The site on this target, a halobacterial output domain-containing protein, poses a problem of mixed chemistry. Nonpolar side chains lie close to acidic and basic ones, so an antibody must cover greasy patches without burying a charge that has no partner. All the complexes described here are models, and every binding outcome is a prediction drawn from them.

Target sequence: MNAPAPTRTHDPISVRVVTAVAEAAGTDPIDLEPPLYHSVDPEALDRLLCTGLDGQIRFEYRGYTVTVQGDGTVSVDGVTDTDSQ

Starting antibody Fv: VH: QVQLQESGPGLVKPSETLSLTCTVSGGSIKILRYHWGWIRQPPGKGLEWIGSINIYVRPNYNPSLKSRVTISVDTSKNQFSLKMNSMTAADTAVYYCARAEFPYDSDNPYNLYYYFDYWGQGTLVTVSS VL: QSALTQPPSVSGAPGQRVAISCTGSSANIDASDGFHWYQQLPRTAPKLLIYGNSKRPSGVPDRFSGSQSGTSASLVITGLQPEDEADYFCQSYDPSLRQTVFGTGTKVTVL

Predicted structure:
């Protein structure tokens, strides 16, 4: 908001997953426990999708089913996030 | 504008533990895409990355230091900290905290870049008996 | 183990062009992660100078430019000025070790 920082058009997939799960849980992302890396390797997830995966990745986090499509679309229990691009 | 400031002791005895804190102002440590790092520079020498942390991803440490380094975050104080055990004279250095973009490329969003855009002023830590 | 090698020093007269190389091990540095450069004026903290191989943050003069080829990068300073006398560090990331790697550093002397 005070930002000299540039406008971000894309967050890493791992950040978008945490944000989407927090929204589904009705909580602030900072309050999510346990951290994402207890369920999946976040950097491996981010790098894998850089290679243009044909398919999807699916895993459980905090009791939610998270699906990440090859095009970067993130969904939590079937609800697509708003920052899939 | 984001500002980072290191605080902690300037003198540590050999074999003791260094504890440093970086206070972030003008911005929030809770922003998920940023990583928070510690870098050191022995007098007259180059920069050595110690480690970085993001509260949702995973702390990463320089493999040569990993066995004695812990980086942690206190979101209530907007701070992150460095603890380094078993200090020796070789650990005498200026210690910097810094913020990293992770990952960001507005022109190619699938490139992963880790660069440090804001740095603290640094604090000299001397290890001496 | 990952390393980025730079010449220890380069020098030039005011107005001249200097170039600083940064060479990484091809086994450990993924060129797709880009190279970044920092200027460190005497007794100050490093300051981001170039990111993503060639991009300049706001406030960095266009006489500083960067480029990348394979596992190597280059920083070029044209129109060299006395205030450019500083240490310059390149930096990249080794994804296999998940390690940030700084170059060995180059002292630029303005004659």
């Amino acid at each position: 908001m005070n930002a000299p920082a540039p406008t971000r058009t894309h967050d890493p997939i791992s950040v978008r997953v945490v944000t989407a799960v927090a929204e589904a849980a009705g909580t602030d992302p900072i309050d999510l426990e346990p951290p994402l890396y207890h369920s999946v390797d976040p950097e491996a997830l981010d790098r894998l999708l850089c290679t243009g995966l044909d398919g999807q990745i699916r895993f459980e986090y905090r009791g939610y089913t998270v699906t990440v499509q090859g095009d970067g679309t993130v969904s939590v229990d079937g609800v697509t996030d708003t920052d899939s691009q | 504008q984001v500002q980072l400031q290191e605080s902690g002791p300037g003198l540590v005895k050999p074999s003791e533990t260094l504890s440093l804190t970086c206070t972030v102002s003008g911005g929030s440590i809770k922003i998920l895409r940023y990583h928070w790092g510690w870098i050191r520079q022995p007098p007259g020498k180059g920069l050595e990355w110690i480690g970085s942390i993001n509260i949702y991803v995973r702390p990463n440490y320089n493999p040569s230091l990993k066995s004695r380094v812990t980086i942690s975050v206190d979101t209530s104080k907007n701070q992150f900290s460095l603890k380094m055990n078993s200090m020796t004279a070789a650990d005498t250095a200026v210690y910097y905290c810094a913020r990293a973009e992770f990952p960001y490329d507005s022109d190619n969003p699938y490139n992963l870049y880790y660069y440090f855009d804001y740095w603290g002023q640094g604090t000299l830590v001397t290890v001496s008996s | 183990q990952s390393a980025l090698t730079q010449p220890p020093s380069v020098s030039g007269a005011p107005g001249q062009r200097v170039a600083i190389s940064c060479t990484g091990s091809s086994a450990n540095i993924d060129a797709s992660d880009g190279f970044h450069w920092y200027q460190q004026l005497p007794r100050t903290a490093p300051k981001l100078l170039i990111y993503g191989n060639s991009k300049r943050p706001s406030g960095v003069p266009d006489r500083f430019s960067g480029s990348q080829s394979g596992t190597s990068a280059s920083l070029v300073i044209t129109g060299l000025q006395p205030e450019d006398e500083a240490d310059y560090f390149c930096q990249s990331y080794d994804p296999s070790l998940r390690q940030t790697v700084f170059g060995t550093g180059t002292k630029v002397t303005v004659l």

Antibody residues are marked VH or VL and numbered sequentially along each chain; unmarked residues are the target's. At the outset, VH CDR-H1 and CDR-H2 cover V15, P29, I30, Y37 and P42, CDR-H3 reaches R47 and C50, and VL pairs with the charges of D41, E43 and R47.

## Trial 1: VH 56, VH 112 and VL 95

The substitutions are Y to F at VH position 56, L to Y at VH position 112 and P to D at VL position 95. VH Y56 rests on P29 and I30 and hydrogen-bonds to their backbone, VH L112 touches R47 and C50, and VL P95 meets R47. The set is predicted to impair binding. No reliable pose emerges; losing the tyrosine hydroxyl is one possible cause among several.

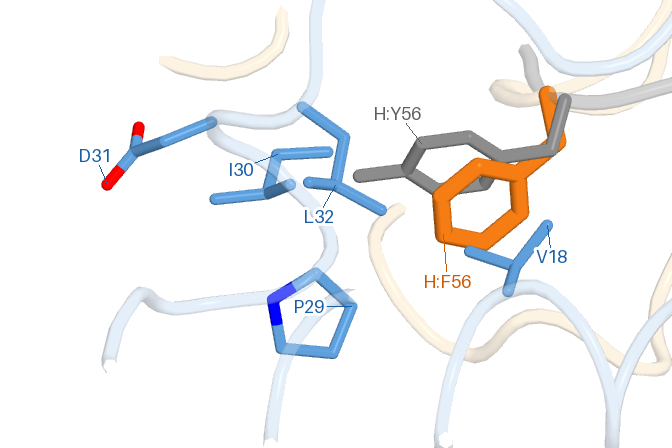
Y to F at VH position 56, overlaid on the earlier pose near P29 and I30, with the old side chain gray, the new one orange and target residues blue. In every panel, a dashed line is a polar contact in that particular model; the text counts only contacts that most of the models share.

## Trial 2: VH 56 and VL 95

Again from the starting design, Y to K at VH position 56 replaces the ring on P29 and I30, while P to L at VL position 95 changes a contact with R47. The pair is predicted to destabilize the complex. Its pose is uncertain, so the cost cannot be assigned to either substitution.

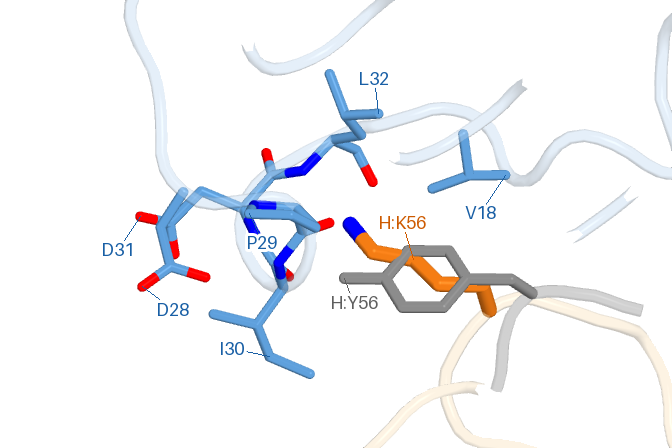
Y to K at VH position 56, overlaid on the earlier pose near P29, I30 and L32.

## Trial 3: VH 104 and 112

Y to W at VH position 104 enlarges a ring that only grazes T7 and R8, and L to I at VH position 112 reshapes the side chain against R47 and C50. Predicted binding is about the same, and the working design stays. Both substitutions preserve side-chain character, which may explain the tolerance, though the pose is unreliable.

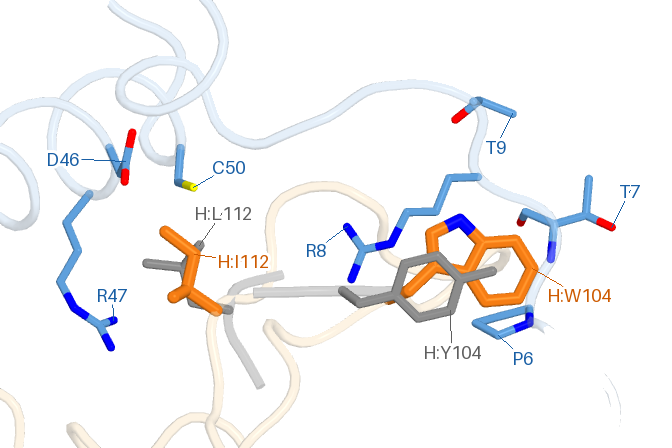
Y to W at VH position 104 and L to I at VH position 112, with T7, R8, R47 and C50.

## Trial 4: VH 55, VH 109 and VL 93

This trial combines I to V at VH position 55, P to Y at VH position 109 and Y to D at VL position 93. VH I55 lies against I30, VH P109 has no lasting contact, and VL Y93 touches and hydrogen-bonds to E43. Together they are predicted to impair binding. The model settles on no clear arrangement, but an aspartate facing E43 could plausibly be repelled.

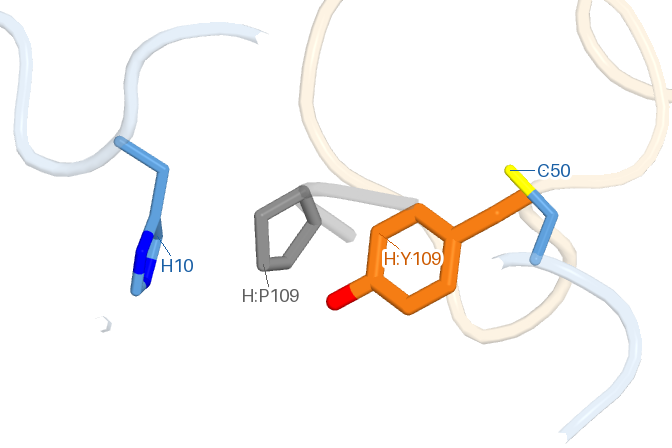
P to Y at VH position 109, overlaid on the earlier pose with H10 and C50.

## Trial 5: VH 114

Y to L at VH position 114 replaces a CDR-H3 residue with no consistent target contact. The substitution is predicted to leave binding essentially unchanged and is not kept. The variant's placement is doubtful, but the result suits a position that contributes little directly.

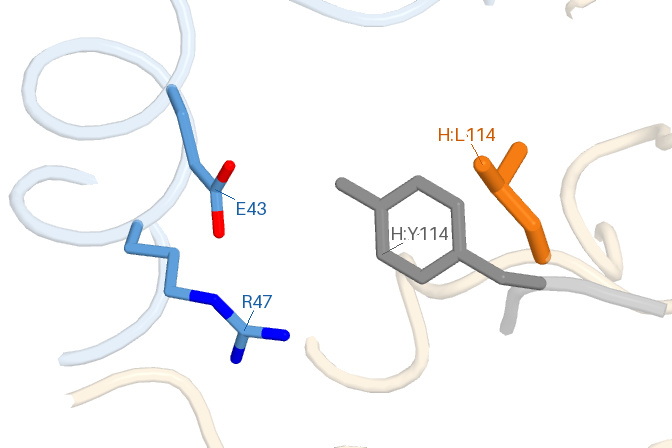
Y to L at VH position 114, with E43 and R47.

## Trial 6: VH 101

E to D at VH position 101 shortens an acidic CDR-H3 side chain that makes no stable contact with the target. This is predicted to improve binding greatly, and the variant becomes the working design.

VH D101 has no stable contact either. The gains lie elsewhere: VH L32 reaches P29, VH R33 meets P12, and VH Y104 forms a backbone hydrogen bond with H10. The shorter side chain may let the loop settle differently, an indirect effect of removing just one methylene.

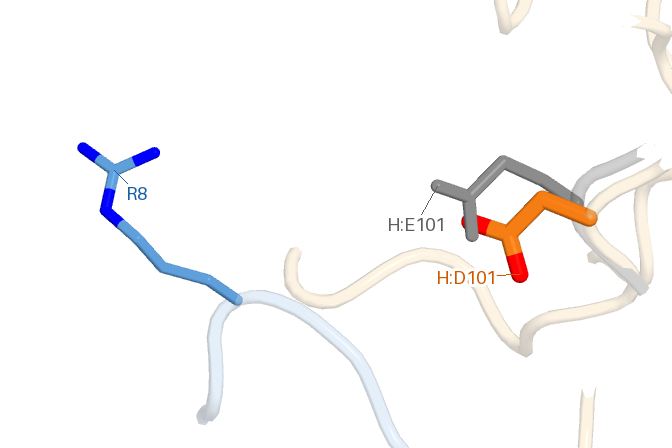
E to D at VH position 101, with R8.

## Trial 7: VH 102 and 110

In the new working design, VH F102 sits on P12 and VH Y110 on L49 and C50. The substitutions F to G at VH position 102 and Y to V at VH position 110 are predicted to destabilize the complex severely. No dependable pose is found. Removing two rings probably sacrifices packing, and glycine may also loosen the loop.

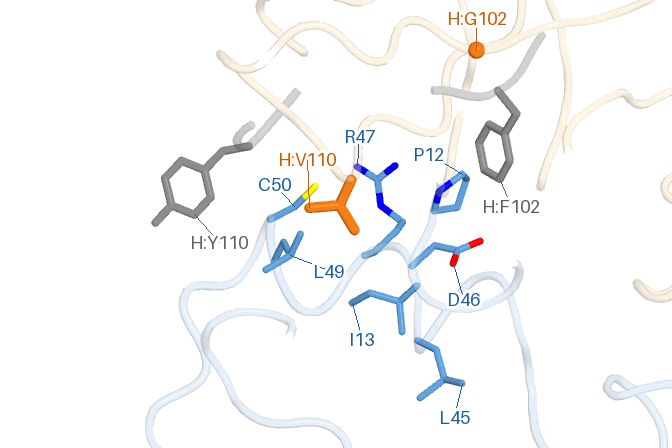
F to G at VH position 102 and Y to V at VH position 110, overlaid on the earlier pose with P12, L49 and C50.

## Trial 8: VH 32, 57 and 110

Three side chains grow: L to F at VH position 32, V to I at VH position 57 and Y to W at VH position 110. VH L32 contacts V15, V18 and P29, VH V57 contacts P42, and VH Y110 contacts L49 and C50. The combination is predicted to impair binding sharply. Crowding by one of the larger rings is conceivable, but the pose is too uncertain to tell.

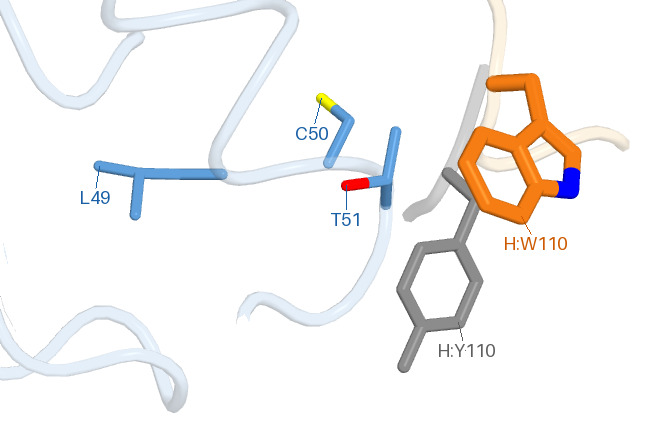
Y to W at VH position 110, with L49, C50 and T51.

## Trial 9: VH 106 and 112

S to A at VH position 106 alters a residue that brushes T7, and L to S at VH position 112 shrinks one lying against D46 and R47. This pair is predicted to destabilize the complex greatly.

VH A106 touches R8 and forms a backbone hydrogen bond with it, and VH S112 hydrogen-bonds to R47. However, VH Y104 loses its packing on D11 and P12 and its bond to the I13 backbone. The new bonds apparently cannot repay the disturbance to CDR-H3.

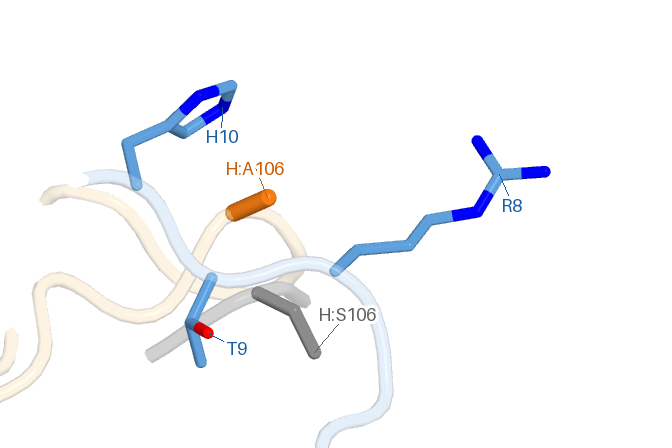
S to A at VH position 106 near R8, T9 and H10, with the earlier binder overlaid on the new pose.

## Trial 10: VH 32, 56 and 60

Here L to F at VH position 32 joins Y to F at VH position 56 and N to S at VH position 60. VH L32 covers V15, V18 and P29; VH Y56 covers V18, P29 and I30, bonding to the backbone of the last two; VH N60 skims E43. The trio is predicted to impair binding heavily. It yields no trustworthy pose. Both phenylalanines have appeared in unfavorable sets before, but neither is tested alone.

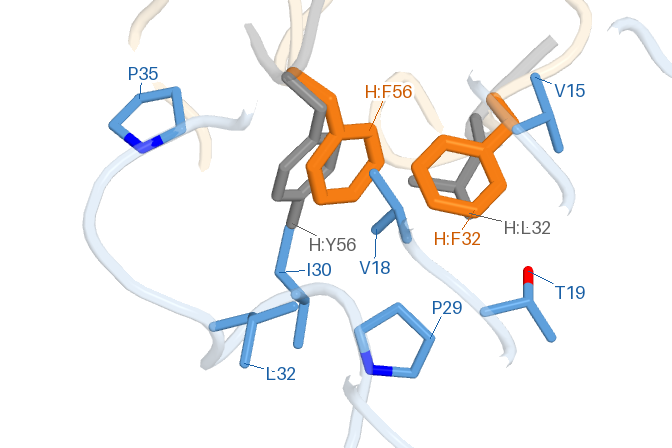
L to F at VH position 32 and Y to F at VH position 56, overlaid on the earlier pose with V15, V18, P29 and I30.

## Trial 11: VH 56

Y to K at VH position 56 now comes alone, replacing the ring on V18, P29 and I30 and its hydrogen bonds to the target backbone. It is predicted to destabilize the complex strongly. The pose is unresolved, but in this working design lysine seemingly finds nothing to offset the tyrosine's lost contacts.

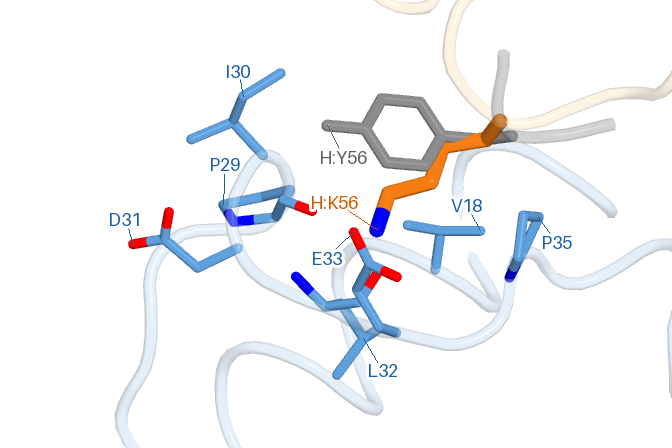
Y to K at VH position 56, overlaid on the earlier pose with V18, P29, I30 and E33.

## Trial 12: VH 104

Y to N at VH position 104 replaces a residue that now packs against H10, D11, P12 and L49 and hydrogen-bonds to the backbones of H10, I13 and D46. The substitution is predicted to impair binding. VH N104 keeps only the backbone bond with H10. Asparagine is probably too short to span this surface, whereas the tryptophan in trial 3 retained a large ring.

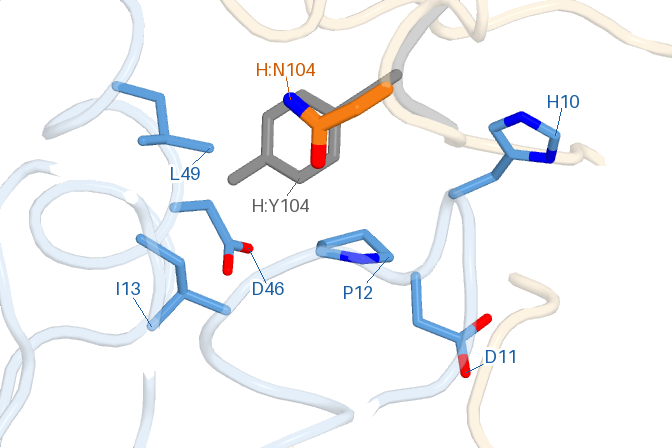
Y to N at VH position 104, with H10, P12, I13, D46 and L49.

## Trial 13: VH 57 and 110

V to I at VH position 57 extends the side chain on P42, and Y to R at VH position 110 replaces the ring on L49 and C50. The pair is predicted to stabilize the complex, and both substitutions enter the working design.

VH I57 touches S14, V15 and P42 and forms a backbone hydrogen bond with Y37, while VH R110 retains only C50. VH R58 gains P42, though VH L32 and VH Y56 lose a contact and a bond, respectively, with P29, and VH R33 leaves P12. Better filling by isoleucine is a reasonable explanation, but it is not isolated and did not rescue trial 8.

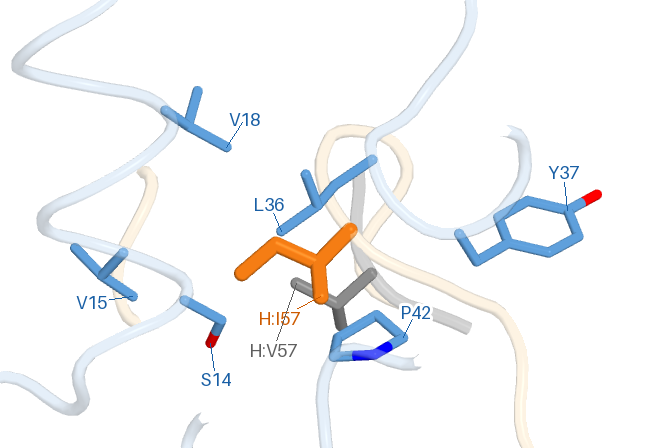
V to I at VH position 57, with S14, V15, Y37 and P42.

## Trial 14: VH 106

S to D at VH position 106 puts a charge on a residue that now touches H10. It is predicted to impair binding. VH D106 adds a hydrogen bond to H10, but VH I57 loses S14, V15 and its backbone bond with Y37. In this setting, the local gain seems to come with a less favorable fit in another loop.

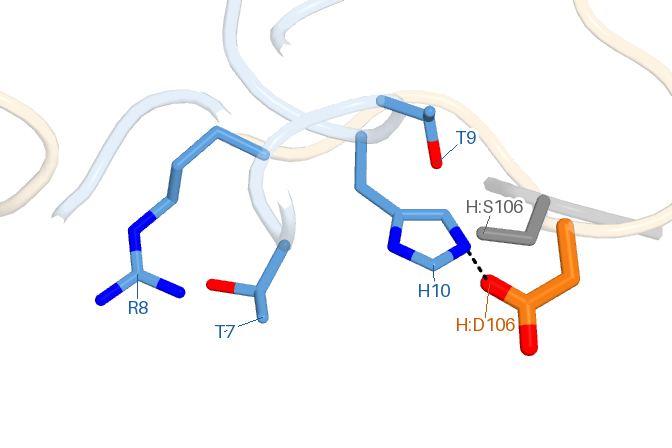
S to D at VH position 106, with R8, T9 and H10.

## Trial 15: VH 33, 56 and 106

The substitutions are R to S at VH position 33, Y to K at VH position 56 and S to D at VH position 106. VH R33 forms a salt bridge with D11, VH Y56 lies on P29 and I30 with a backbone bond to L36, and VH S106 touches H10. The set is predicted to improve binding and becomes the working design.

VH K56 forms a salt bridge with E33, hydrogen-bonds to the backbones of I30, L32 and L36, and still touches I30. VH S33 meets R8 and hydrogen-bonds to D11, while VH D106 hardly reaches H10. Elsewhere, VH D101 gains a salt bridge with R8, VH P103 meets H10, and VH L32 trades V15 for P29.

Removing the arginine may admit R8, and the CDR-H2 contacts established in trial 13 may position lysine to reach E33. Neither idea is tested separately, but two substitutions that were unfavorable alone now belong to a favorable set.

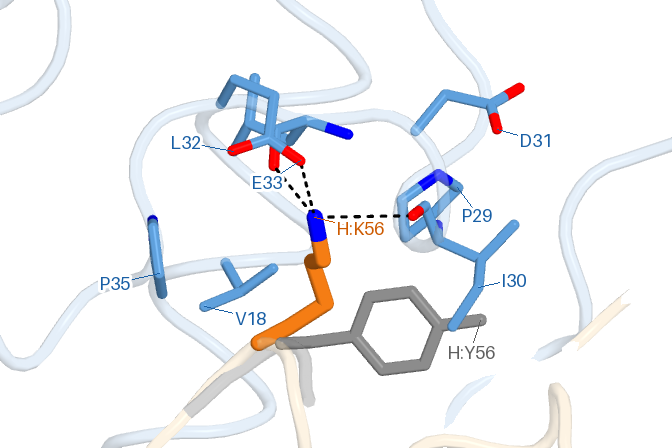
Y to K at VH position 56, with I30, L32 and E33.

## Trial 16: VH 58 and VL 93

R to F at VH position 58 changes a residue on Y37 and P42. Y to R at VL position 93 replaces one that touches E43 and R47 and hydrogen-bonds to E43. The pair is predicted to destabilize the complex. VH F58 keeps both contacts, and VL R93 forms a salt bridge with E43 but sits near R47, where repulsion may outweigh the gain.

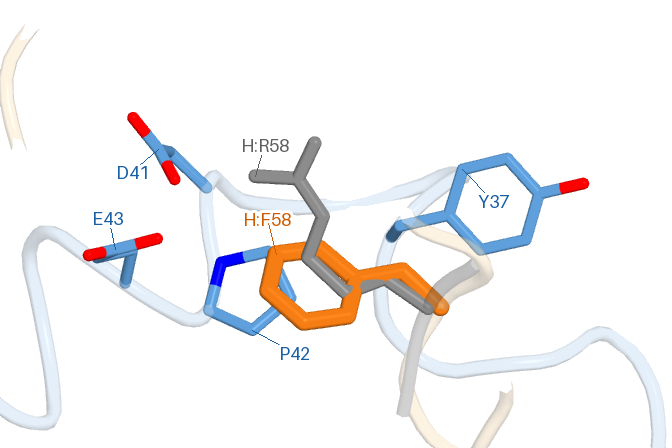
R to F at VH position 58, with Y37, D41, P42 and E43.

## Trial 17: VH 58 and 103

R to F at VH position 58, against Y37 and P42, is now paired with P to Y at VH position 103, against H10. These substitutions are predicted to impair binding.

VH F58 again keeps its contacts, but VH Y103 only grazes R8, H10 and P12. Despite new polar contacts with H10, E43 and R47, VH L32 loses V18 and P29, and VH S33 loses its bond to D11. Replacing proline may reshape CDR-H3, though the lost arginine could also matter.

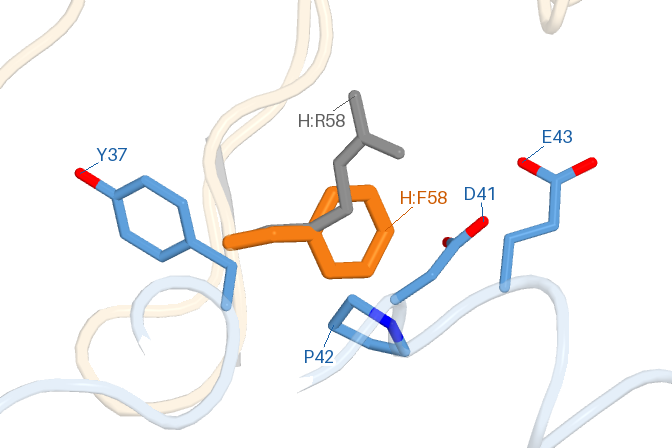
R to F at VH position 58, with Y37, D41, P42 and E43.

## What the predictions favor

The best design is that of trial 15, predicted to bind far better than the start and modelled with a confident interface. Its substitutions, all in VH, give S33, K56, I57, D101, D106 and R110.

Final sequence: VH: QVQLQESGPGLVKPSETLSLTCTVSGGSIKILSYHWGWIRQPPGKGLEWIGSINIKIRPNYNPSLKSRVTISVDTSKNQFSLKMNSMTAADTAVYYCARADFPYDDDNPRNLYYYFDYWGQGTLVTVSS VL: QSALTQPPSVSGAPGQRVAISCTGSSANIDASDGFHWYQQLPRTAPKLLIYGNSKRPSGVPDRFSGSQSGTSASLVITGLQPEDEADYFCQSYDPSLRQTVFGTGTKVTVL

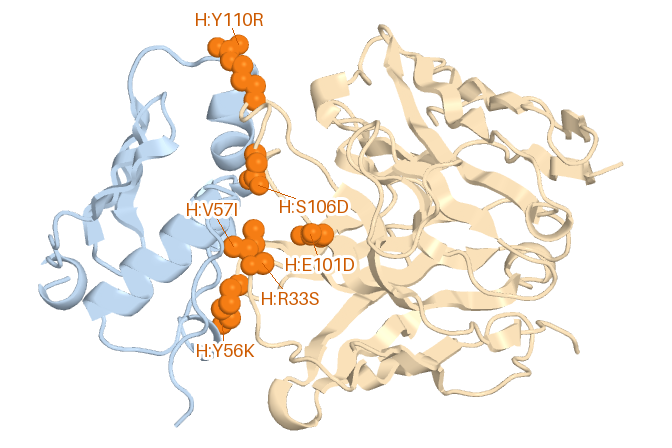
The whole final complex, with the target pale blue, the binder pale orange and side chains that differ from the start as orange spheres.

The predictions favor aliphatic side chains on the nonpolar patches: VH L32 on V18 and P29, VH I55 on I30, and VH I57 between V15 and P42. In CDR-H3, they favor a large aromatic at VH 104, with tyrosine spanning P12 to L49, and aspartate over glutamate at VH 101. VH F102 on P12 and VH L112 on D46 appear worth keeping.

Charges are favored where they find partners: VH D101 with R8, VH K56 with E33, VL D33 with R47 and VL R98 with D41. The lysine is favored only in the later context that includes VH S33 and VH I57. At VL 93, between the opposite charges of E43 and R47, neutral tyrosine seems the safer choice.

The models argue against shrinking the CDR-H3 packing residues, adding bulk at VH 32 and placing either charge at VL 93, although most of that evidence comes from combined substitutions. Above all, they disfavor gaining one hydrogen bond or salt bridge at the expense of the fit elsewhere.